# Substitutions in an antibody Fv against IscA

The target was the Fe-S cluster assembly iron-binding protein IscA from Thioalkalivibrio.

Target sequence: MTSVSLSDAARDWLAGRSAEMTLRLSARHGCCGGQAGVPVAEPGAPRSKDGYARTQIEGIHVYVAEDMGPGPYRVGLEGFFRWRRLVVEGEMGQAQE

Starting Fv, with the heavy chain (HC) and light chain (LC) each numbered sequentially: VH: EVKLVESGGGLVKPGGSLKLSCAASGFTFSDRWMSWVRQSPEKRLEWVAEVKQDGSETYYPDTVTGRFTISRDNAKNILYLEMSSLRSEDTAMYYCTRNTKGTGPRTAINYWGQGTLVTVSA VL: DILLTQSPASLSASVGETVTITCRASENIKVVLAWYQQKQGKSPQLLVYNANLFFEGVPSRFSGSGSDTQFSLKINTLQPEDFGTYYCQHYYIYPKTFGGGTKLEIK

Backbone model:
Amino acid sequence: MTSVSLSDAARDWLAGRSAEMTLRLSARHGCCGGQAGVPVAEPGAPRSKDGYARTQIEGIHVYVAEDMGPGPYRVGLEGFFRWRRLVVEGEMGQAQE
Amino acid sequence: EVKLVESGGGLVKPGGSLKLSCAASGFTFSDRWMSWVRQSPEKRLEWVAEVKQDGSETYYPDTVTGRFTISRDNAKNILYLEMSSLRSEDTAMYYCTRNTKGTGPRTAINYWGQGTLVTVSA
Amino acid sequence: DILLTQSPASLSASVGETVTITCRASENIKVVLAWYQQKQGKSPQLLVYNANLFFEGVPSRFSGSGSDTQFSLKINTLQPEDFGTYYCQHYYIYPKTFGGGTKLEIK
Repeated sequence: MTSVSLSDAARDWLAGRSAEMTLRLSARHGCCGGQAGVPVAEPGAPRSKDGYARTQIEGIHVYVAEDMGPGPYRVGLEGFFRWRRLVVEGEMGQAQE
Repeated sequence: EVKLVESGGGLVKPGGSLKLSCAASGFTFSDRWMSWVRQSPEKRLEWVAEVKQDGSETYYPDTVTGRFTISRDNAKNILYLEMSSLRSEDTAMYYCTRNTKGTGPRTAINYWGQGTLVTVSA
Repeated sequence: DILLTQSPASLSASVGETVTITCRASENIKVVLAWYQQKQGKSPQLLVYNANLFFEGVPSRFSGSGSDTQFSLKINTLQPEDFGTYYCQHYYIYPKTFGGGTKLEIK
């Protein structure tokens, strides 16, 4: 099974918003001599759902990019008060520009 | 809206040839691997060809290797399947399909055309 | 080649019932399995990707599970639009192969 887990903080924070999350690969430029796909998590659904599949984790709708590996991906929450963001631990992939 | 429209099917005698076309729209064609899948009269599904985004890599099962050739024209957004040395067991509905995002075998199919019928009969 | 064996080959059920369809792989394919639904006279459509991820628009009454060699598709509270034929497909290695299908008919 594609494995994605949410920290309690991330789940609670997302539940207070749209209860949706996007998990995708982001290109890393200028690092390590190439294009690397770093897993990132963003609140909300993707702008285009094409290229994503969906699952539900503890009441959160999680959109997973089709080019993600099987995981595991662990999604947490960093920051304080108004400067919070989601963070992801998991395998890198090949990003598309 | 993703749209795949096949054409070029028809009746052909054993040993004959056909070339199928698939007009693609609603997505960036050159970003996706593309495939052909056929469905027999007995409703069995068989993957028969796929091609990399730039056309440089093609893959086939043993049942059609050497007889079928997949290709693409990224300027025109058209996928092709050239079929030769056709046999009665090649009779099927042929679907143009778009692979999920990714590379190589590790992709499934997220869009199917309506199909074009190929009948191989003496 | 990796062989996929679907069971049952056909299944009759009433609206409101819960059914489970299975797909067994002859080799370990991890989670690299999709499910497709084909309604009478239509093209197949993707339901499930990588065993448990759902394509856009698939109702929550569908659930996918399994890994390695044993996979299931469960449909809770069957609706009239769920009747048709279901196919599994692996895409772990070439050639990519499909199961033989499970025809789900109204009882």

All structures and binding effects described here were computed, not measured.

## Candidate 1

When it came to HC threonine 100 to aspartate with LC valine 31 to tyrosine, predicted binding got worse. In the starting design, the first parent, HC Thr100 in CDR-H3 rested against target Glu66, and LC Val31 in CDR-L1 against target Met1. The candidate could not be placed reliably. A carboxylate beside Glu66 may have been repelled, or the tyrosine may have been too bulky. Neither was kept.

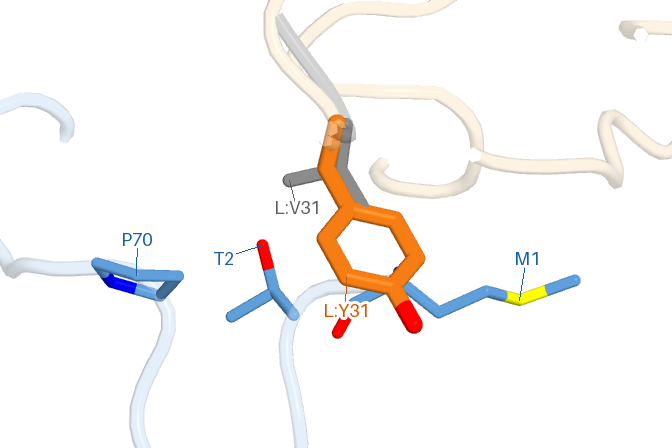
LC valine 31 to tyrosine, overlaid on the parent's pose, with the old side chain gray, the new one orange and target Met1, Thr2 and Pro70 blue. In every panel, a dashed line is a polar contact in that particular model; the text counts only contacts that most of the models share.

## Candidate 2

Binding after HC asparagine 110 to aspartate and LC asparagine 50 to threonine was predicted to be weaker, so the parent stayed. HC Asn110 in CDR-H3 had hydrogen-bonded to target Glu66, while LC Asn50 in CDR-L2 only grazed target Thr2. No dependable pose emerged. Aspartate would replace a hydrogen-bond donor with a like charge near Glu66, a plausible cost, although the threonine could also have contributed.

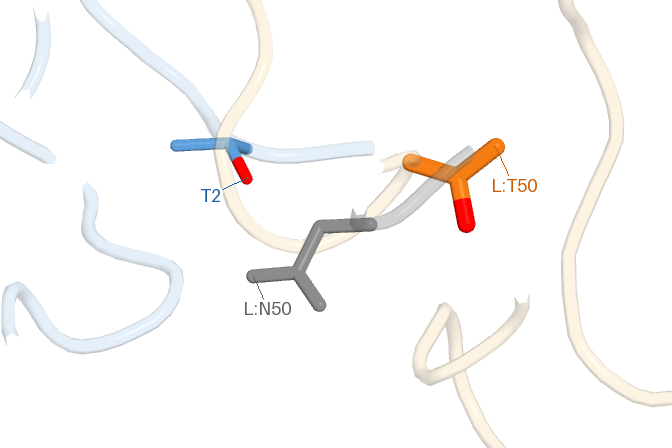
LC asparagine 50 to threonine, overlaid on the parent's pose beside target Thr2.

## Candidate 3

The predicted binding outcome for HC glycine 102 to tyrosine, compared with the parent, was a gain. The CDR-H3 glycine had hardly reached target Asp67, whereas the tyrosine lay along the target loop of Asp67, Met68, Gly69 and Pro70.

The pose shifted as well. LC Val31 picked up target Thr2 and Ser3, and LC Val32 met Pro70. HC Arg32 and Arg98 lost their salt bridges to target Asp50, and HC Lys101 lost its backbone hydrogen bond to target Glu66. The broader packing apparently outweighed these losses, perhaps because exposed polar pairs compete with water. This candidate became the parent.

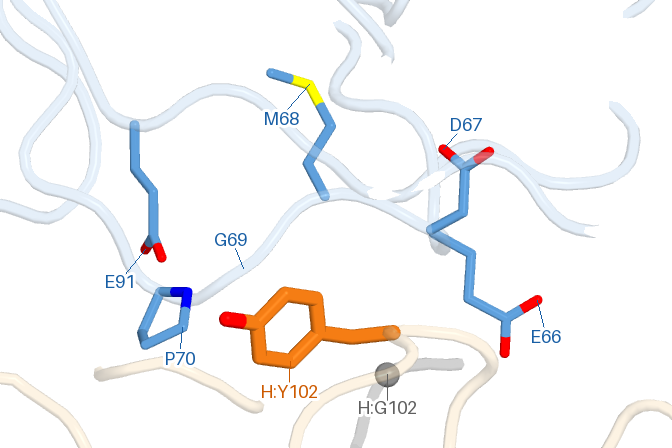
HC glycine 102 to tyrosine, with the old binder overlaid on the new pose, beside target Glu66 through Pro70.

## Candidate 4

This candidate combined HC tyrosine 102 to phenylalanine with LC tyrosine 49 to lysine, leucine 53 to glycine and phenylalanine 54 to isoleucine. Its modelled affinity came out far behind the parent's, and it was dropped.

Besides removing the HC Tyr102 hydroxyl, it altered three residues facing the target's strands. Framework LC Tyr49 had covered target Ala53. In CDR-L2, LC Leu53 had sat against target Thr55 and Val64, and LC Phe54 had shared a main-chain hydrogen bond with target Arg54. Losing the leucine side chain was a likely cost, but four substitutions and no trustworthy pose left the cause open.

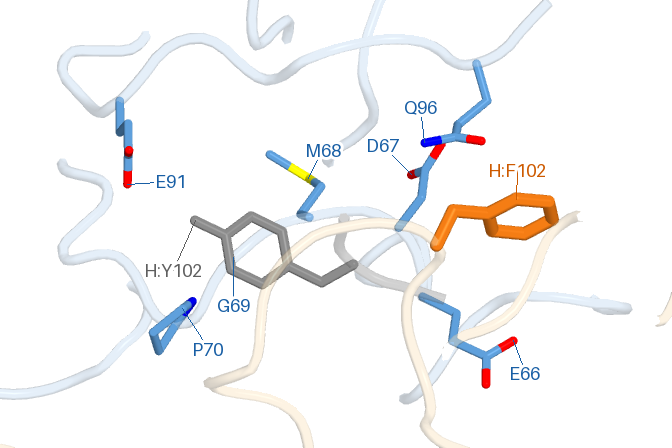
HC tyrosine 102 to phenylalanine, overlaid on the parent's pose near target Glu66 through Pro70.

## Candidate 5

For HC arginine 106 to asparagine, the computed verdict was inconsequential. The CDR-H3 arginine had only brushed target Pro70, and the shorter, neutral asparagine packed against it without a clear benefit. The positive charge seemed dispensable in this setting, and the parent was retained.

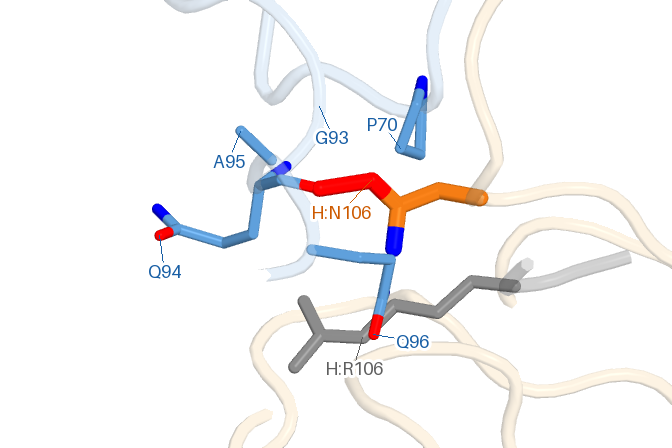
HC arginine 106 to asparagine, with target Pro70 and Gly93 through Gln96.

## Candidate 6

When it came to HC tyrosine 102 to leucine with LC tyrosine 49 to leucine, asparagine 52 to valine and leucine 53 to isoleucine, predicted binding got much worse. Two rings were removed, that of HC Tyr102 from target Asp67 through Pro70 and that of LC Tyr49 from target Ala53. CDR-L2 also received two beta-branched residues, where the LC Asn52 backbone had bonded to target Thr55 and LC Leu53 had met Thr55 and Val64. There was no convincing pose, but hydrophobicity alone seemed insufficient. The parent stood.

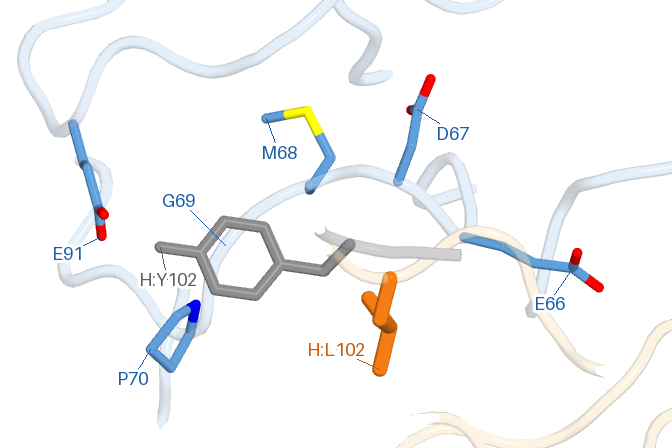
HC tyrosine 102 to leucine, with target Glu66 through Pro70 and Glu91.

## Candidate 7

Binding after LC leucine 53 to glutamine alone was predicted to be far weaker, and the leucine stayed. It had packed against target Thr55 and Val64, whose methyl groups offer a small nonpolar patch. The candidate had no reliable placement, but glutamine probably matched that patch poorly in both shape and polarity.

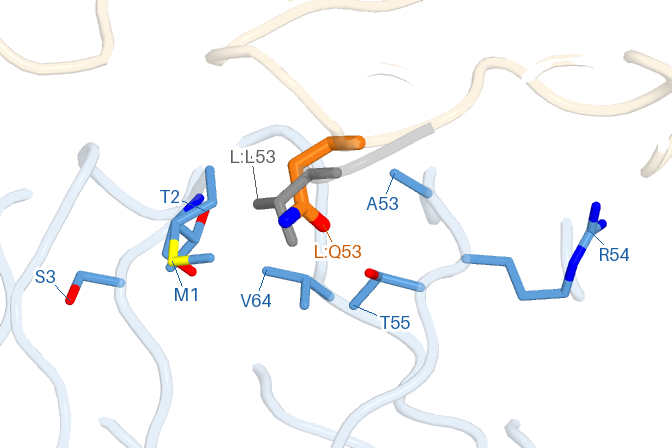
LC leucine 53 to glutamine, near target Ala53, Arg54, Thr55 and Val64.

## Candidate 8

The predicted outcome for HC proline 105 to arginine with LC valine 31 to isoleucine was a large gain over the parent. HC Pro105 in CDR-H3 had made no lasting contact, whereas the arginine hydrogen-bonded through its backbone to Glu97, the target's last residue. LC Ile31 kept the valine's contacts with target Thr2 and Ser3 and added Met1 and Pro70.

Replacing proline frees a backbone NH, and isoleucine's extra carbon extends its reach, so either could have helped. Both passed into the new parent.

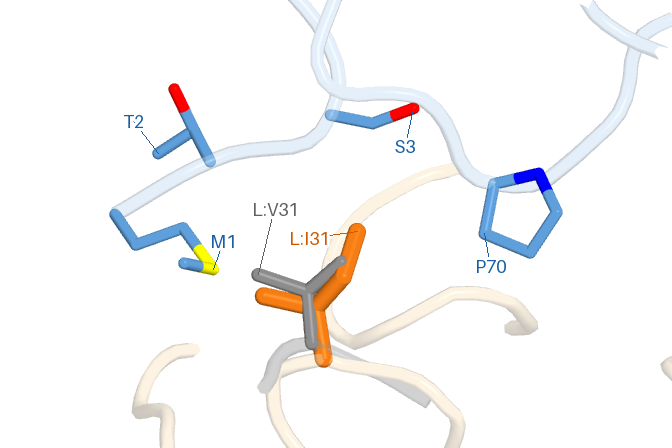
LC valine 31 to isoleucine, with target Met1, Thr2, Ser3 and Pro70.

## Candidate 9

The substitutions were HC tyrosine 102 to glycine, threonine 103 to phenylalanine, arginine 105 to tyrosine and arginine 106 to leucine. Computed affinity came out far behind that of the parent, which was kept.

In that parent, HC Tyr102 covered target Asp67 through Pro70, reached Gln94 and hydrogen-bonded to Glu97. Both HC arginines bonded to target Glu97 through their backbones, and HC Thr103 skimmed target Gln94. The candidate gave no credible pose, suggesting that rings elsewhere in CDR-H3 did not replace the one removed, and may have added problems of their own.

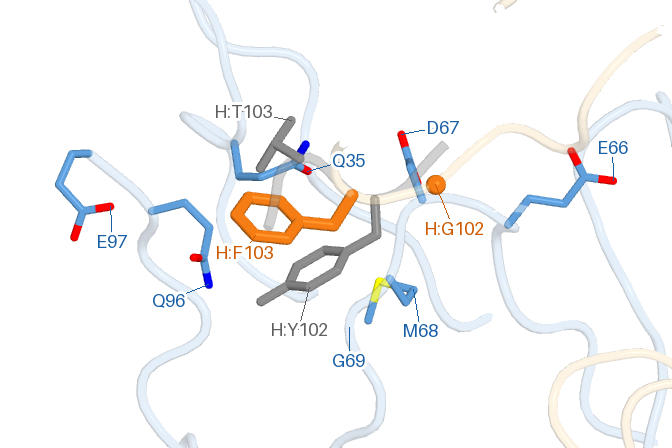
HC tyrosine 102 to glycine and threonine 103 to phenylalanine, near target Glu66 through Gly69, Gln96 and Glu97.

## Candidate 10

For HC tyrosine 102 to glycine, threonine 103 to phenylalanine and arginine 106 to tyrosine, plus LC isoleucine 93 to lysine, the computed verdict was strongly detrimental. LC Ile93 in CDR-L3 had made no persistent target contact, while HC Arg106 had lain against target Glu97. Again the complex could not be modelled with confidence. The substitutions at HC 102 and 103, shared with candidate 9, were the natural suspects, though neither was isolated. The parent remained.

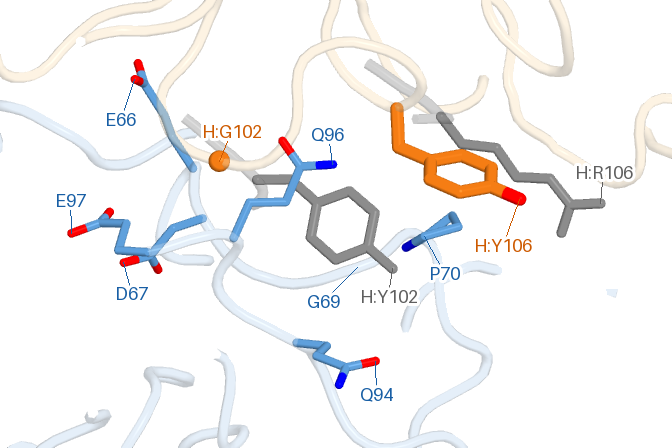
HC tyrosine 102 to glycine and arginine 106 to tyrosine, near target Asp67, Pro70, Gln94 and Glu97.

## Candidate 11

When it came to HC asparagine 99, tyrosine 102 and arginine 106 each to glycine, with LC phenylalanine 55 to proline, predicted binding got worse. HC Gly102 kept only a glancing contact with target Asp67, HC Gly106 lost target Glu97, and HC 99 engaged the target in neither form. LC Pro55 in CDR-L2 just reached target Ala53.

HC Thr103 gained packing against target Gln94, and LC Glu56 no longer sat near the like charge of target Asp50. Those changes apparently failed to offset a stripped and probably more flexible CDR-H3, and the candidate was set aside.

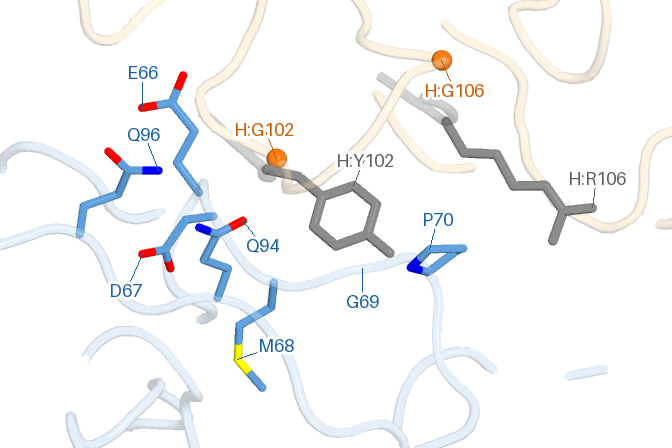
HC tyrosine 102 to glycine and arginine 106 to glycine, with target Glu66 through Pro70, Gln94 and Gln96.

## Candidate 12

Binding after LC leucine 53 to isoleucine was predicted to be much weaker, leaving the parent in place. Leucine's packing against target Thr55 and Val64 gave way to an uncertain pose. The two residues are isomers of similar hydrophobicity, so shape was the likely issue: branching next to the backbone may have spoiled the fit or strained CDR-L2.

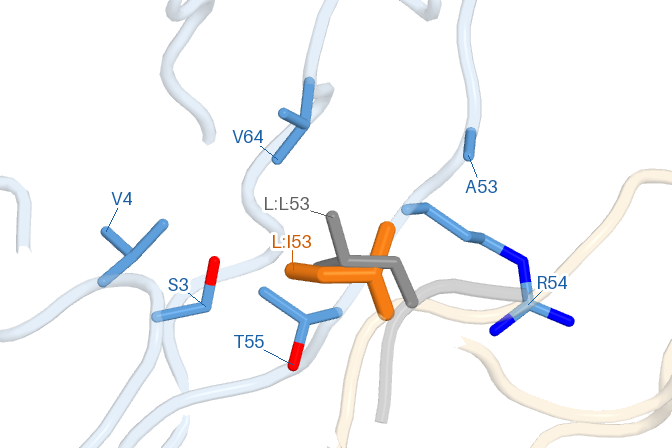
LC leucine 53 to isoleucine, near target Ala53, Arg54, Thr55 and Val64.

## Candidate 13

The modelled binding outcome for HC arginine 106 to tyrosine with LC phenylalanine 55 to proline was a gain, making this the parent. HC Tyr106 gave up the backbone hydrogen bond to target Glu97 but packed against both Glu97 and Pro70. LC Pro55 lightly touched target Ala53, where the phenylalanine had made no stable contact.

Elsewhere, target Glu66 lost its salt bridge to HC Arg32 and its packing with HC Thr100, and HC Tyr102 left target Pro70. Aromatic rings pair well with proline, and LC Pro55 may have stiffened CDR-L2, but the two contributions could not be separated.

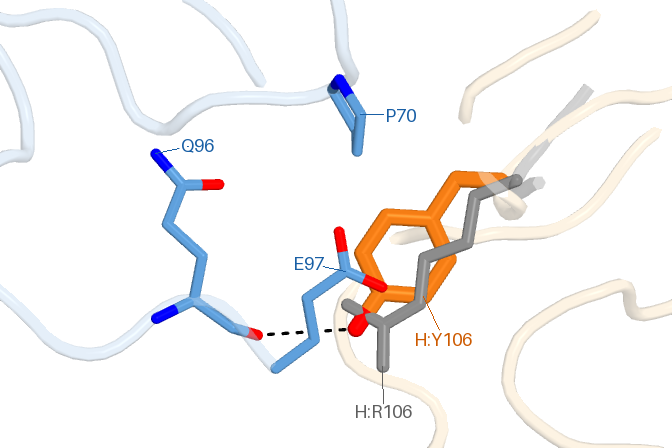
HC arginine 106 to tyrosine, with target Pro70, Gln96 and Glu97.

## Candidate 14

This candidate joined HC lysine 101 to proline and arginine 105 to lysine with LC lysine 30 to arginine and glutamate 56 to glutamine. Its predicted affinity came out ahead of the parent's, and all four were carried forward.

In CDR-L1, LC Arg30 hydrogen-bonded to the backbone of target Gly71, where lysine had found no regular partner. In CDR-L2, LC Gln56 turned the glutamate's faint contacts into packing against target Lys49 and a hydrogen bond to the target Tyr52 backbone, plausibly because an amide can donate one. HC Pro101 preserved packing against target Glu66 and Asp67, while HC Lys105 lost what had become a marginal contact with target Glu97. The new hydrogen bonds could explain the gain, though no substitution was tested alone.

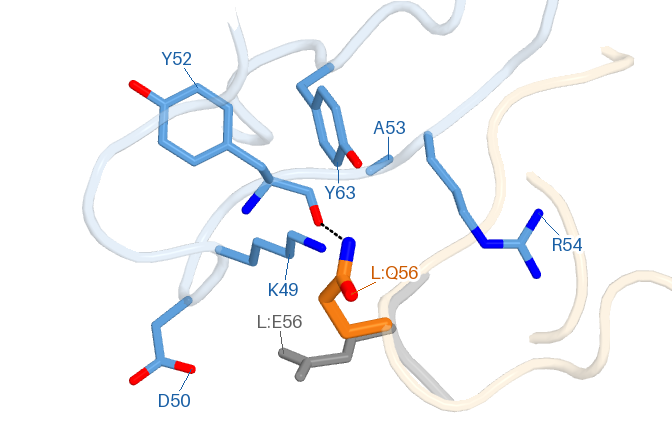
LC glutamate 56 to glutamine, near target Lys49, Asp50, Tyr52 and Arg54.

## Candidate 15

For HC tyrosine 106 to phenylalanine, the computed verdict was neutral, so the tyrosine stayed. Both rings lay against target Pro70. The phenylalanine also reached target Glu97, as did a new backbone hydrogen bond from HC Lys105. The hydroxyl therefore seemed unnecessary, and these added contacts with the target's tail appeared to count for little.

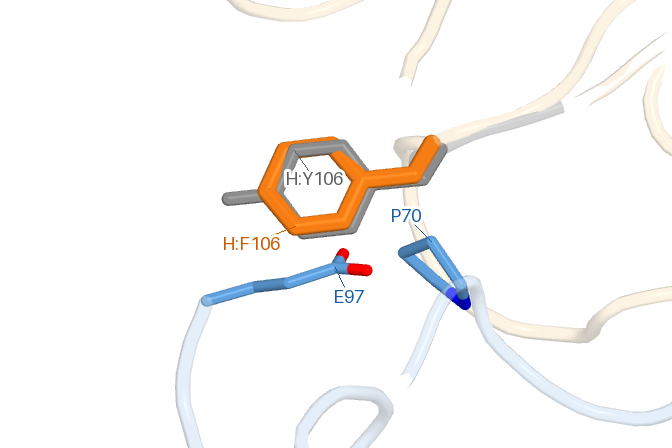
HC tyrosine 106 to phenylalanine, with target Pro70 and Glu97.

## The final design and what the target favored

Candidate 14 was the best overall, with a confidently modelled interface and far better predicted binding than the start. It had acquired HC Pro101, Tyr102, Lys105 and Tyr106, and LC Arg30, Ile31, Pro55 and Gln56.

Final sequence: VH: EVKLVESGGGLVKPGGSLKLSCAASGFTFSDRWMSWVRQSPEKRLEWVAEVKQDGSETYYPDTVTGRFTISRDNAKNILYLEMSSLRSEDTAMYYCTRNTPYTGKYTAINYWGQGTLVTVSA VL: DILLTQSPASLSASVGETVTITCRASENIRIVLAWYQQKQGKSPQLLVYNANLFPQGVPSRFSGSGSDTQFSLKINTLQPEDFGTYYCQHYYIYPKTFGGGTKLEIK

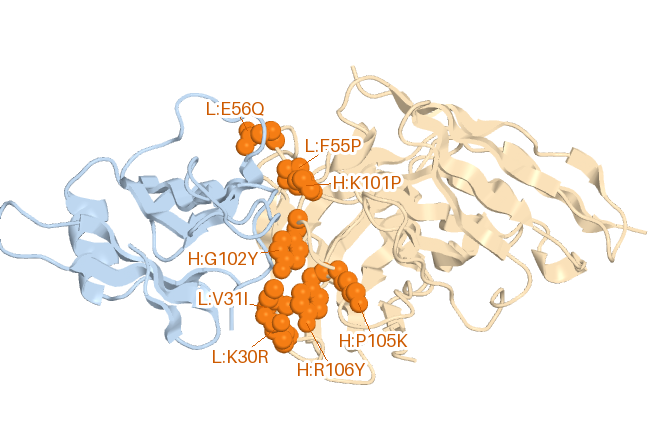
The final complex, with the target pale blue, the binder pale orange and side chains that differ from the start as orange spheres.

The predictions favored a binder that held two patches. On the target's strands, the clearest preference was for leucine at LC 53, against Thr55 and Val64. Around it lay backbone hydrogen bonds from LC Asn52, Phe54 and Val58 to target Thr55 and Arg54, the LC Tyr49 ring on target Ala53, and an amide at LC 56 beside target Tyr52.

On the target loop from Glu66 to Gly71, they favored tyrosine at HC 102, the only substitution to improve predicted binding on its own. Combined substitutions lent less direct support to an aromatic ring at HC 106 and isoleucine at LC 31, both against target Pro70, and to arginine at LC 30.

The changes to avoid, by these predictions, were polar or beta-branched replacements for LC Leu53 and, less certainly, removing HC Tyr102 or placing aspartate near target Glu66.